Student: The target is a DUF424 family protein: MIIRIFKRGKEIVLAACDWDLLGKTLRSGEIKLHVSKKFYGEEPGDREALVAGLRSCTTANLVGERVVRIAVDAGFIDEGGIIVIEGVPHAQLFKMI

The starting binder is a nanobody, numbered sequentially along its chain: QVQLVESGGGLVQAGGSLRLSCAASRRVAFSYSMAWFRQAPGKEREFVAKIYPFGVMETYGDSVKGRFTISRDNAEYLVYLQMDSLKPEDTAVYYCAAASRGSFSTRAEAFDYWGQGTQVTVSS

The predicted pose of the binder on its target:
Amino acid sequence: MIIRIFKRGKEIVLAACDWDLLGKTLRSGEIKLHVSKKFYGEEPGDREALVAGLRSCTTANLVGERVVRIAVDAGFIDEGGIIVIEGVPHAQLFKMI
Amino acid sequence: QVQLVESGGGLVQAGGSLRLSCAASRRVAFSYSMAWFRQAPGKEREFVAKIYPFGVMETYGDSVKGRFTISRDNAEYLVYLQMDSLKPEDTAVYYCAAASRGSFSTRAEAFDYWGQGTQVTVSS
Repeated sequence: MIIRIFKRGKEIVLAACDWDLLGKTLRSGEIKLHVSKKFYGEEPGDREALVAGLRSCTTANLVGERVVRIAVDAGFIDEGGIIVIEGVPHAQLFKMI
Repeated sequence: QVQLVESGGGLVQAGGSLRLSCAASRRVAFSYSMAWFRQAPGKEREFVAKIYPFGVMETYGDSVKGRFTISRDNAEYLVYLQMDSLKPEDTAVYYCAAASRGSFSTRAEAFDYWGQGTQVTVSS
């Protein structure tokens, strides 16, 4: 998994994707999703790092079956908050402040 | 307290191009979803395009697919709608809209803030 945590304005952003997706643009109908190295970074991480990032972030952008499944299993994302683009799940998380 | 101001509307011949701009009054524009809607006289408001927070994702209405491109300028806090291959059917008032929290909805009810609109007229 690729995991990046950074600040942008008031937000603490978690960007995470499955490794094999990094650098791709995914398309489904009229939707385009950019899995850019600039946003997601290139740093590898594990399940524990992802869950820790999900706890500390104010917002998250998650792309990939592994990343999204971990977030669902850890109770951060419900199934209704997932869309599928080229067979790849994508979820966004926004915490109440 | 987000204020949205559209610009770039005008009269253009069919087959031509036009670029609309939407300026947000606050830097929160990166963390907001931004969208364009349009309304022709006597018709319902129609979804045109949406760009998601941080510009990681965008989507388009069926009627503008392949002709219109939504983008953003992070340095200027601007959202653009590039409209190419314009048709008389694209004649409408174009509205910029913003939503403060993540939603995959393209329905007008999902958007909290609206601009006043800019007129686009495409002559045959």

Tutor: The structures and binding effects here are computed rather than measured, and may be mistaken.

Student: The first step is F54Y, in the binder's CDR2. What happens?

Tutor: It is predicted to be neutral. Phe54 rests against the target's Arg8, Val13 and Phe39, and tyrosine does the same, although binder Pro53 loses contact with target Phe94. The ring seems to do the work, with the added hydroxyl finding no partner. The starting design remains the incumbent, the best so far.

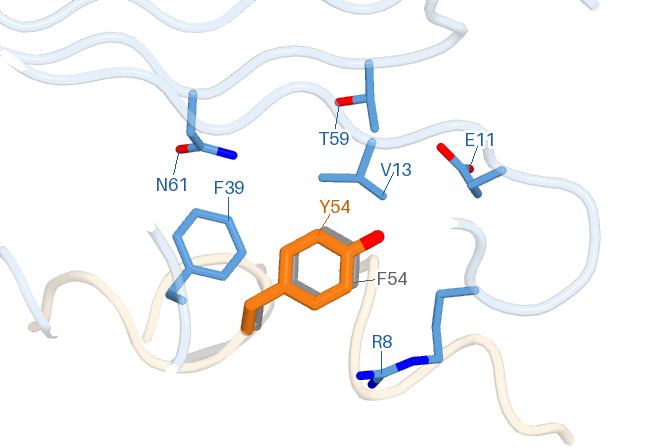
F54Y near target Arg8, Val13 and Phe39, with the old side chain gray, the new one orange and target residues blue. The close-ups each come from a single predicted structure, whose polar contacts are dashed; the discussion ignores those that don't recur across predictions.

Student: What about M57Y, in the same loop?

Tutor: Computed binding goes down sharply. Met57 nestles among the target's Ile31, Leu33, Ile83 and His90. With tyrosine there is no reliable model of the complex, so I can only infer that this largely hydrophobic patch suits a flexible chain better than a rigid ring with a polar tip. Met57 stays.

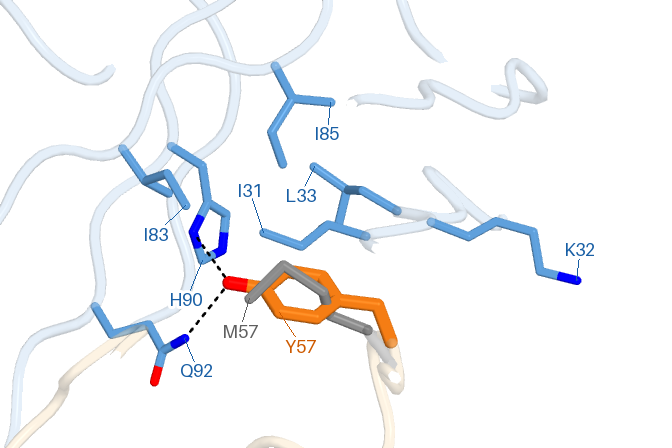
M57Y among target Ile31, Leu33, Ile83 and His90.

Student: And S31Y, in CDR1?

Tutor: That is predicted to weaken binding, so it is dropped. Ser31 only grazes target Glu11 and Phe94, while tyrosine lies against Glu11 and hydrogen-bonds to the backbone of target Arg8. These added contacts don't explain the decline.

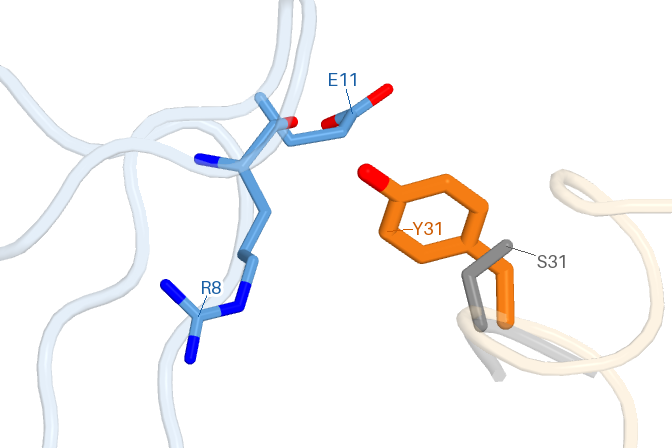
S31Y beside target Arg8 and Glu11.

Student: How does F30G/P53A fare, across CDR1 and CDR2?

Tutor: The pair is predicted to be beneficial and becomes the incumbent. Binder position 30 has no lasting contact with the target as either residue, and Ala53 gives up the proline's contact with target Phe94. Smaller, less restrictive residues might let the loops settle differently, but the contacts offer no explanation, and neither mutation can be credited alone.

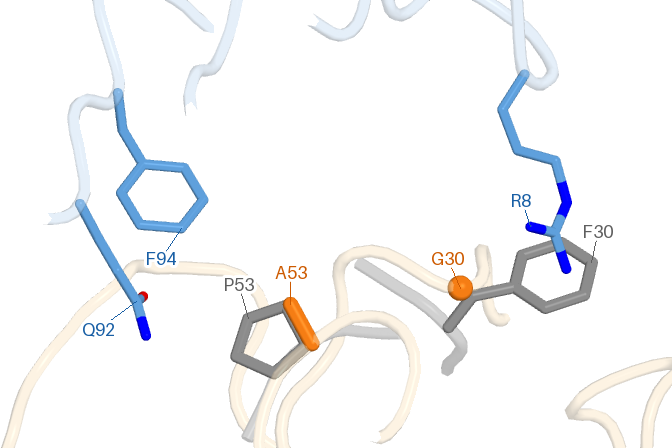
F30G/P53A with target Arg8, Gln92 and Phe94.

Student: Next is Y52F/F54L/F104L, changing aromatic residues in CDR2 and CDR3.

Tutor: It is predicted to be strongly deleterious and is discarded. In the incumbent, Tyr52 brushes target Gln92, Phe54 sits against target Arg8, Val13 and Phe39, and Phe104 against target Ile83, His90 and Gln92. The mutant cannot be placed with confidence. Leucine may lack the broad, flat face these patches need, though the three mutations can't be separated.

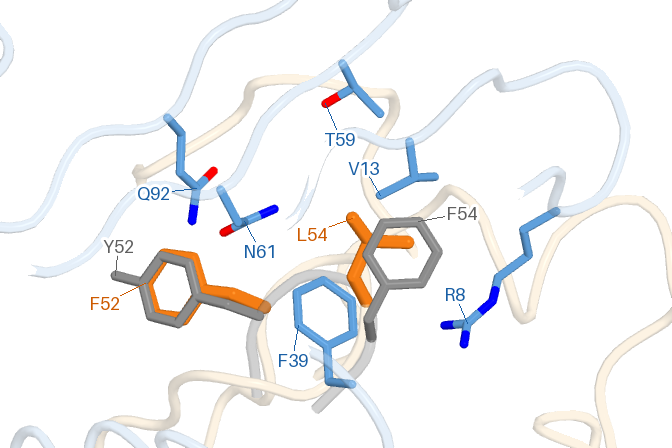
Y52F/F54L with target Arg8, Val13, Phe39 and Gln92.

Student: What does F104Y do on its own?

Tutor: It is predicted to strengthen binding. Tyr104 keeps the ring's contacts with target Ile83, His90 and Gln92, and adds hydrogen bonding to the backbone and side chain of His90, while binder Met57 loses touch with that histidine. Here a hydroxyl has a polar partner within reach, which probably explains the contrast with F54Y. Tyr104 joins the incumbent.

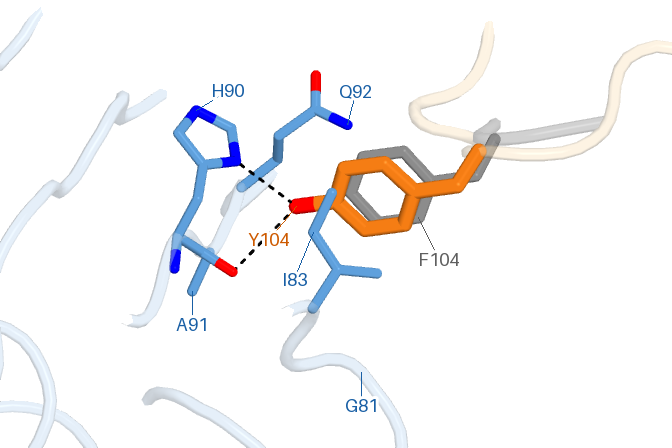
F104Y against target Ile83, His90 and Gln92.

Student: Back in CDR2, what about T59R?

Tutor: Computed binding hardly moves, and Thr59 stays. The threonine hydrogen-bonds to the backbone of target Glu30 and touches target Ile31. Arginine keeps the Ile31 contact and trades the hydrogen bond for packing and a salt bridge with Glu30. Elsewhere, binder Arg101 gains contacts, including a salt bridge to target Glu11, while binder Met57 loses target Leu33 and Tyr104 loses part of its hold on target His90. The gains and losses may cancel.

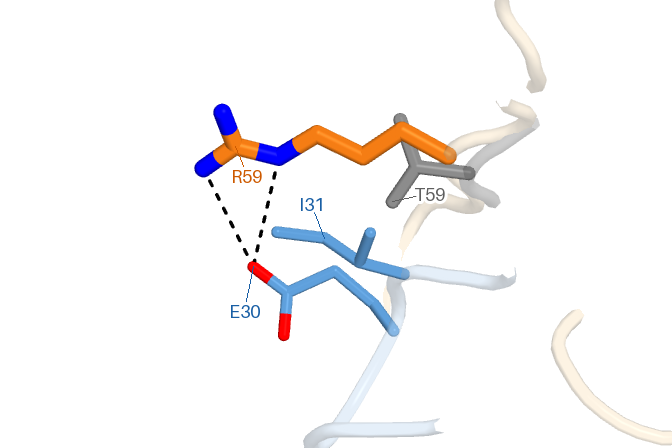
T59R beside target Glu30 and Ile31.

Student: And V56F/T59V/Y104F?

Tutor: This set is predicted to weaken binding greatly and is not kept. Phe56 retains the valine's backbone hydrogen bond with target His34 and its contact with Phe39, and also reaches target Asn61, His90 and Gln92. But Val59 loses the hydrogen bond to target Glu30, and Phe104 loses those to His90. Undoing F104Y probably accounts for part of the drop; the shares of the other mutations are unknown.

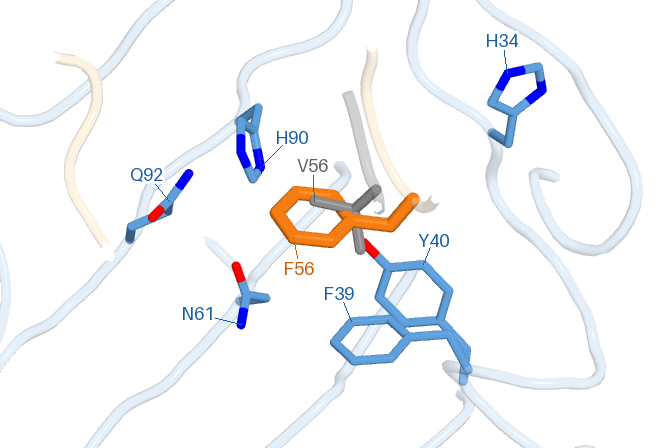
V56F with target His34, Phe39, Asn61, His90 and Gln92.

Student: G55N/G102P replaces a glycine in both CDR2 and CDR3. What is the result?

Tutor: It is predicted to be neutral, so both glycines remain. Asn55, like the glycine, only skims target His34, while Pro102 turns a glancing contact with target Gln92 and Phe94 into closer packing. Losses elsewhere, including a salt bridge from binder Glu76 to target Arg8, may offset that.

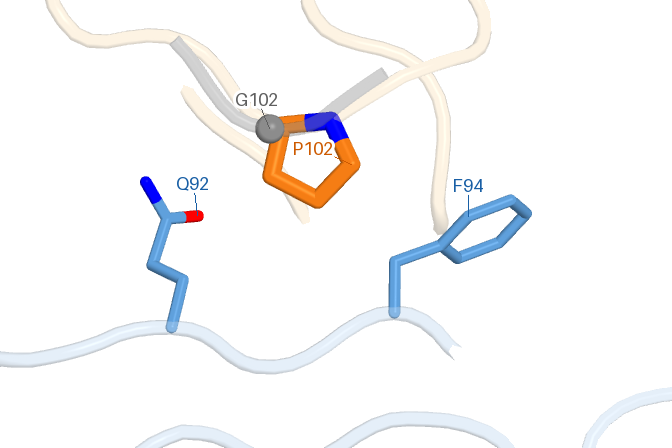
G102P next to target Gln92 and Phe94.

Student: What about S100G, in CDR3?

Tutor: Computed binding goes down, and Ser100 is retained. Its faint contact with target Phe94 disappears, and binder Tyr104 loses its packing and backbone hydrogen bond with target His90, while binder Arg101 gains bonds to target Glu11 and Thr58. Glycine here may loosen the loop. Similar shifts accompany the neutral T59R, however, so the contacts alone don't settle it.

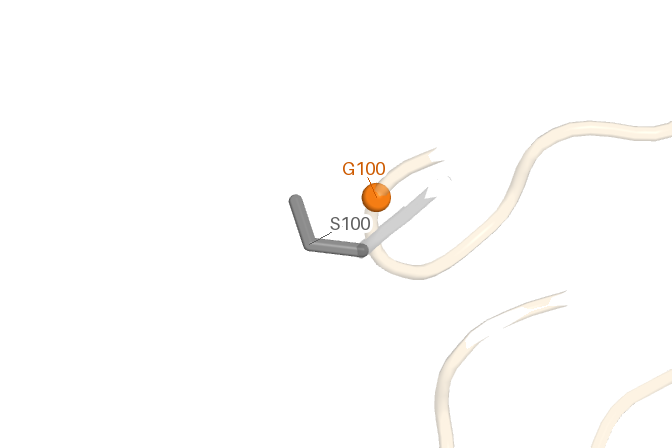
S100G, with no target residue near enough to draw.

Student: And G55M, in CDR2?

Tutor: It is predicted to be highly deleterious, so Gly55 stays. The glycine lies just within reach of target His34, and the methionine variant yields no trustworthy arrangement to inspect. Since asparagine is tolerated here alongside G102P, the trouble may be methionine's longer, hydrophobic chain more than a strict need for glycine.

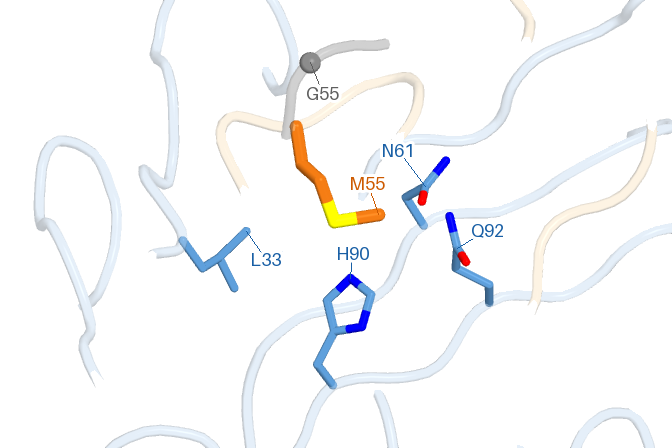
G55M with target Leu33, Asn61, His90 and Gln92.

Student: How does Y52D/S100Q compare with the incumbent?

Tutor: Computed binding is about the same, and the incumbent stands. Tyr52 grazes target Gln92; Asp52 grazes both Gln92 and Asn61. Gln100 loses the serine's light touch on target Phe94. Binder Tyr104 gains a hydrogen bond to Gln92, while binder Thr59 loses its bond to target Glu30. The ring at position 52 thus seems dispensable, which points suspicion toward the leucines in Y52F/F54L/F104L.

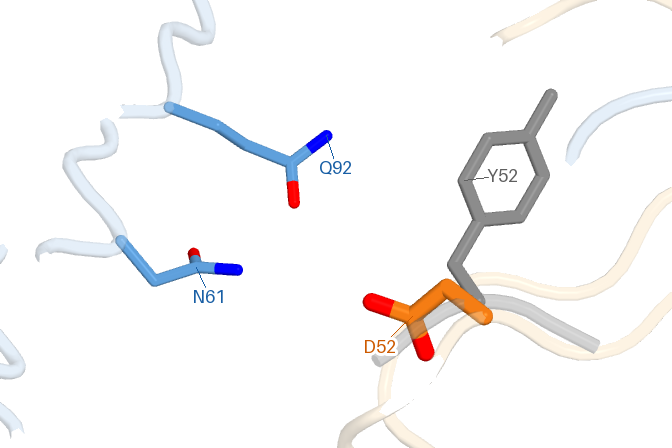
Y52D near target Asn61 and Gln92.

Student: The next step is S33A/S103G/A110S, in CDR1 and CDR3.

Tutor: Computed binding goes up, making this the new incumbent. Binder positions 33 and 110 make no persistent target contact before or after. Ser103 brushes target Gln92, and Gly103 brushes Phe94 as well. Meanwhile, binder Ser31 and Glu58 lose packing against target Glu11 and Lys32, respectively. None of this explains the gain. A change in loop shape is possible, but no single mutation can claim it.

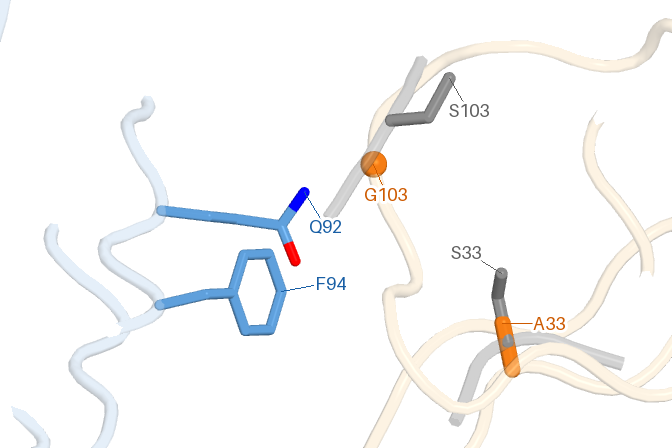
S33A/S103G with target Gln92 and Phe94.

Student: What does M34F/T106V do, in those same loops?

Tutor: It is predicted to be neutral and is not carried forward. Neither position engages the target with its old or new side chain. Binder residues 29 to 31 pick up contacts with target Glu11, perhaps balancing what Phe54 loses with target Arg8 and Arg101 with the backbone of target Lys95.

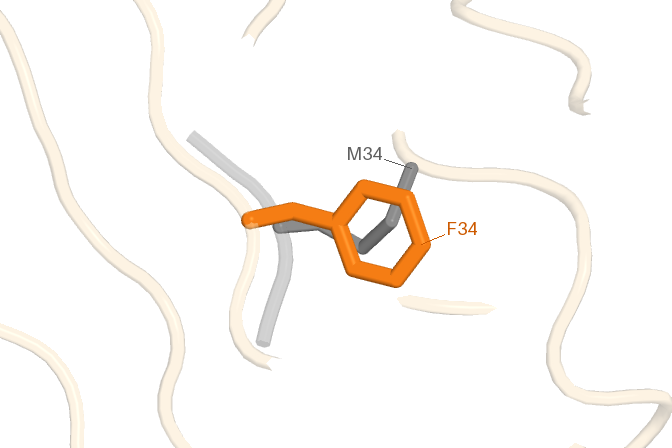
M34F, with no target residue close enough to show.

Student: And E58S/G103E/Y104I, spanning CDR2 and CDR3?

Tutor: Computed binding falls steeply, so the incumbent holds. Ser58 keeps the backbone pairing with target Lys32 but loses the glutamate's hydrogen bond and packing with target His34. Glu103 loses the glycine's light contacts, and Ile104 keeps none of the tyrosine's with target Ile83, His90 and Gln92. Isoleucine has neither ring nor hydroxyl, making it a plausible cause, but the other mutations could matter too.

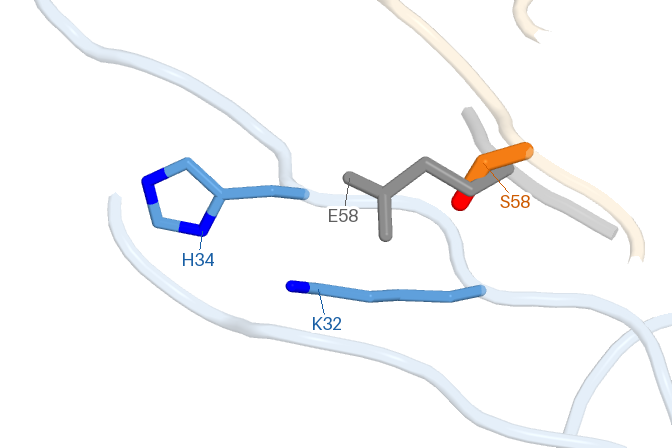
E58S beside target Lys32 and His34.

Student: What about A99V/S100P/R107A, all in CDR3?

Tutor: Together they are predicted to leave binding essentially unchanged, and none is kept. These positions have no stable target contact in either design, and the interface stays as it is. Proline, like glutamine, appears tolerated at position 100, which fits the idea that glycine's flexibility is the problem there.

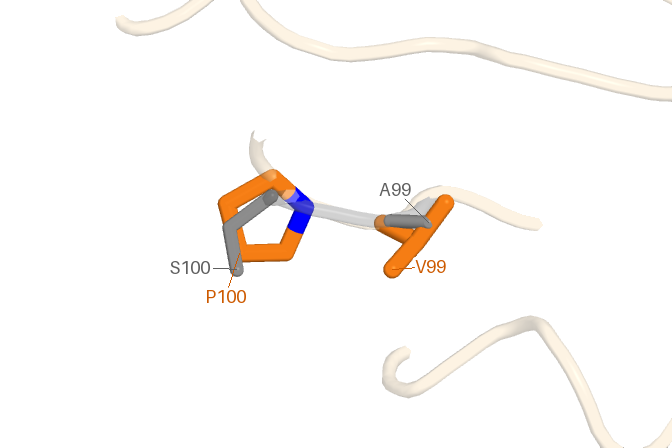
A99V/S100P, with no target residue within drawing range.

Student: And T106V/A108E, further along that loop?

Tutor: The predicted effect is neutral, leaving the incumbent in place. Neither position holds onto the target before or after, so the lost hydroxyl and added charge presumably have little there to act on.

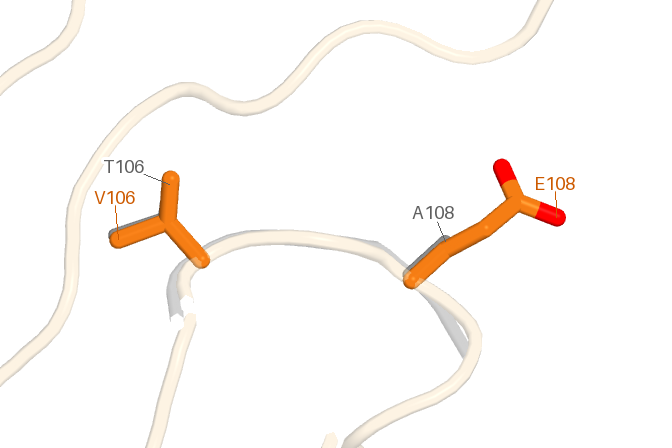
T106V/A108E, with no target residue near enough to appear.

Student: What happens with M57A/R101A, in CDR2 and CDR3?

Tutor: The pair is predicted to weaken binding severely and is rejected. Ala57 still touches target Leu33 but no longer reaches Ile31 or Ile83. Arg101 lies against target Phe94 and hydrogen-bonds to the backbone of Lys95, whereas Ala101 merely grazes Phe94. Binder Tyr60 and Lys65, in the framework, also lose contacts with target Glu30. Alanine is probably too short at one or both sites, though this step can't apportion the loss.

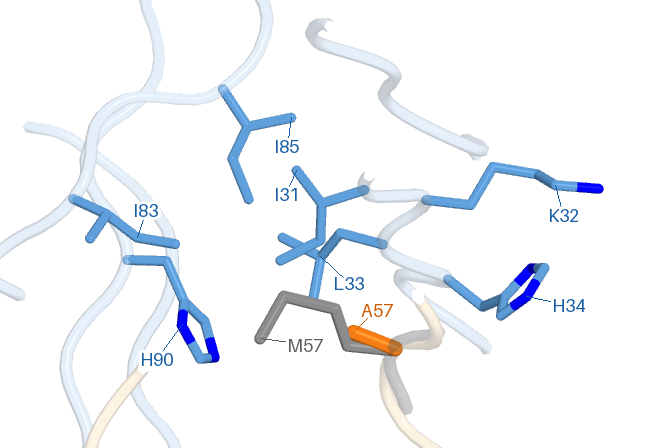
M57A among target Ile31, Leu33 and Ile83.

Student: Which design comes out best overall?

Tutor: The one carrying F30G/S33A/P53A/S103G/F104Y/A110S. It is predicted to bind far better than the starting nanobody, and its interface is modelled with confidence.

Its sequence is: QVQLVESGGGLVQAGGSLRLSCAASRRVAGSYAMAWFRQAPGKEREFVAKIYAFGVMETYGDSVKGRFTISRDNAEYLVYLQMDSLKPEDTAVYYCAAASRGGYSTRAESFDYWGQGTQVTVSS

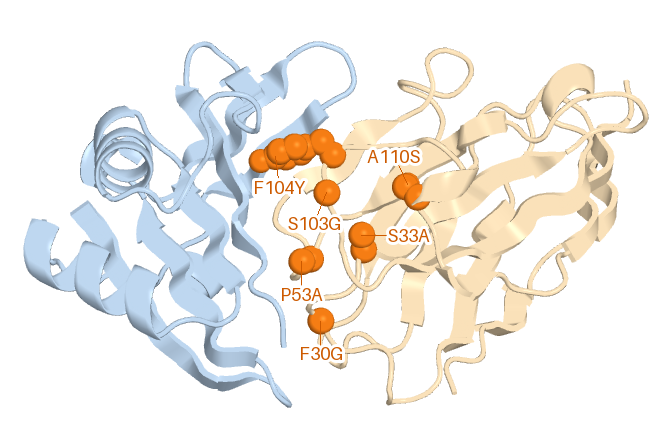
The whole final complex, with the target pale blue, the binder pale orange and side chains that differ from the start as orange spheres.

Student: So what does this target want from a binder?

Tutor: The predictions favor a binder that pairs like a strand with target residues 30 to 34, through the backbones of binder Val56, Glu58 and Tyr60. Alongside, Glu58 hydrogen-bonds to target His34, and Thr59 to the backbone of target Glu30, though arginine is tolerated at 59.

Among binder side chains, they favor an aromatic ring at 54, either phenylalanine or tyrosine, against target Arg8, Val13 and Phe39. Position 57 suits a long, flexible hydrophobic chain that reaches target Ile31, Leu33 and Ile83. The clearest single gain is tyrosine at 104, which combines ring packing with hydrogen bonding to target His90. Arg101 extends the interface to target Phe94 and Lys95, although its contribution is never isolated. The other retained mutations are favored only as groups, for reasons the contacts don't reveal.

The predictions argue against tyrosine at binder position 31 or 57, methionine at 55 and glycine at 100. They also disfavor the combinations that remove the ring at 104, shorten both 57 and 101, or enlarge 56 while stripping the hydroxyls from 59 and 104. Extra contacts alone are a poor guide here, so preserve the main packing and add polar groups where the target offers them a partner.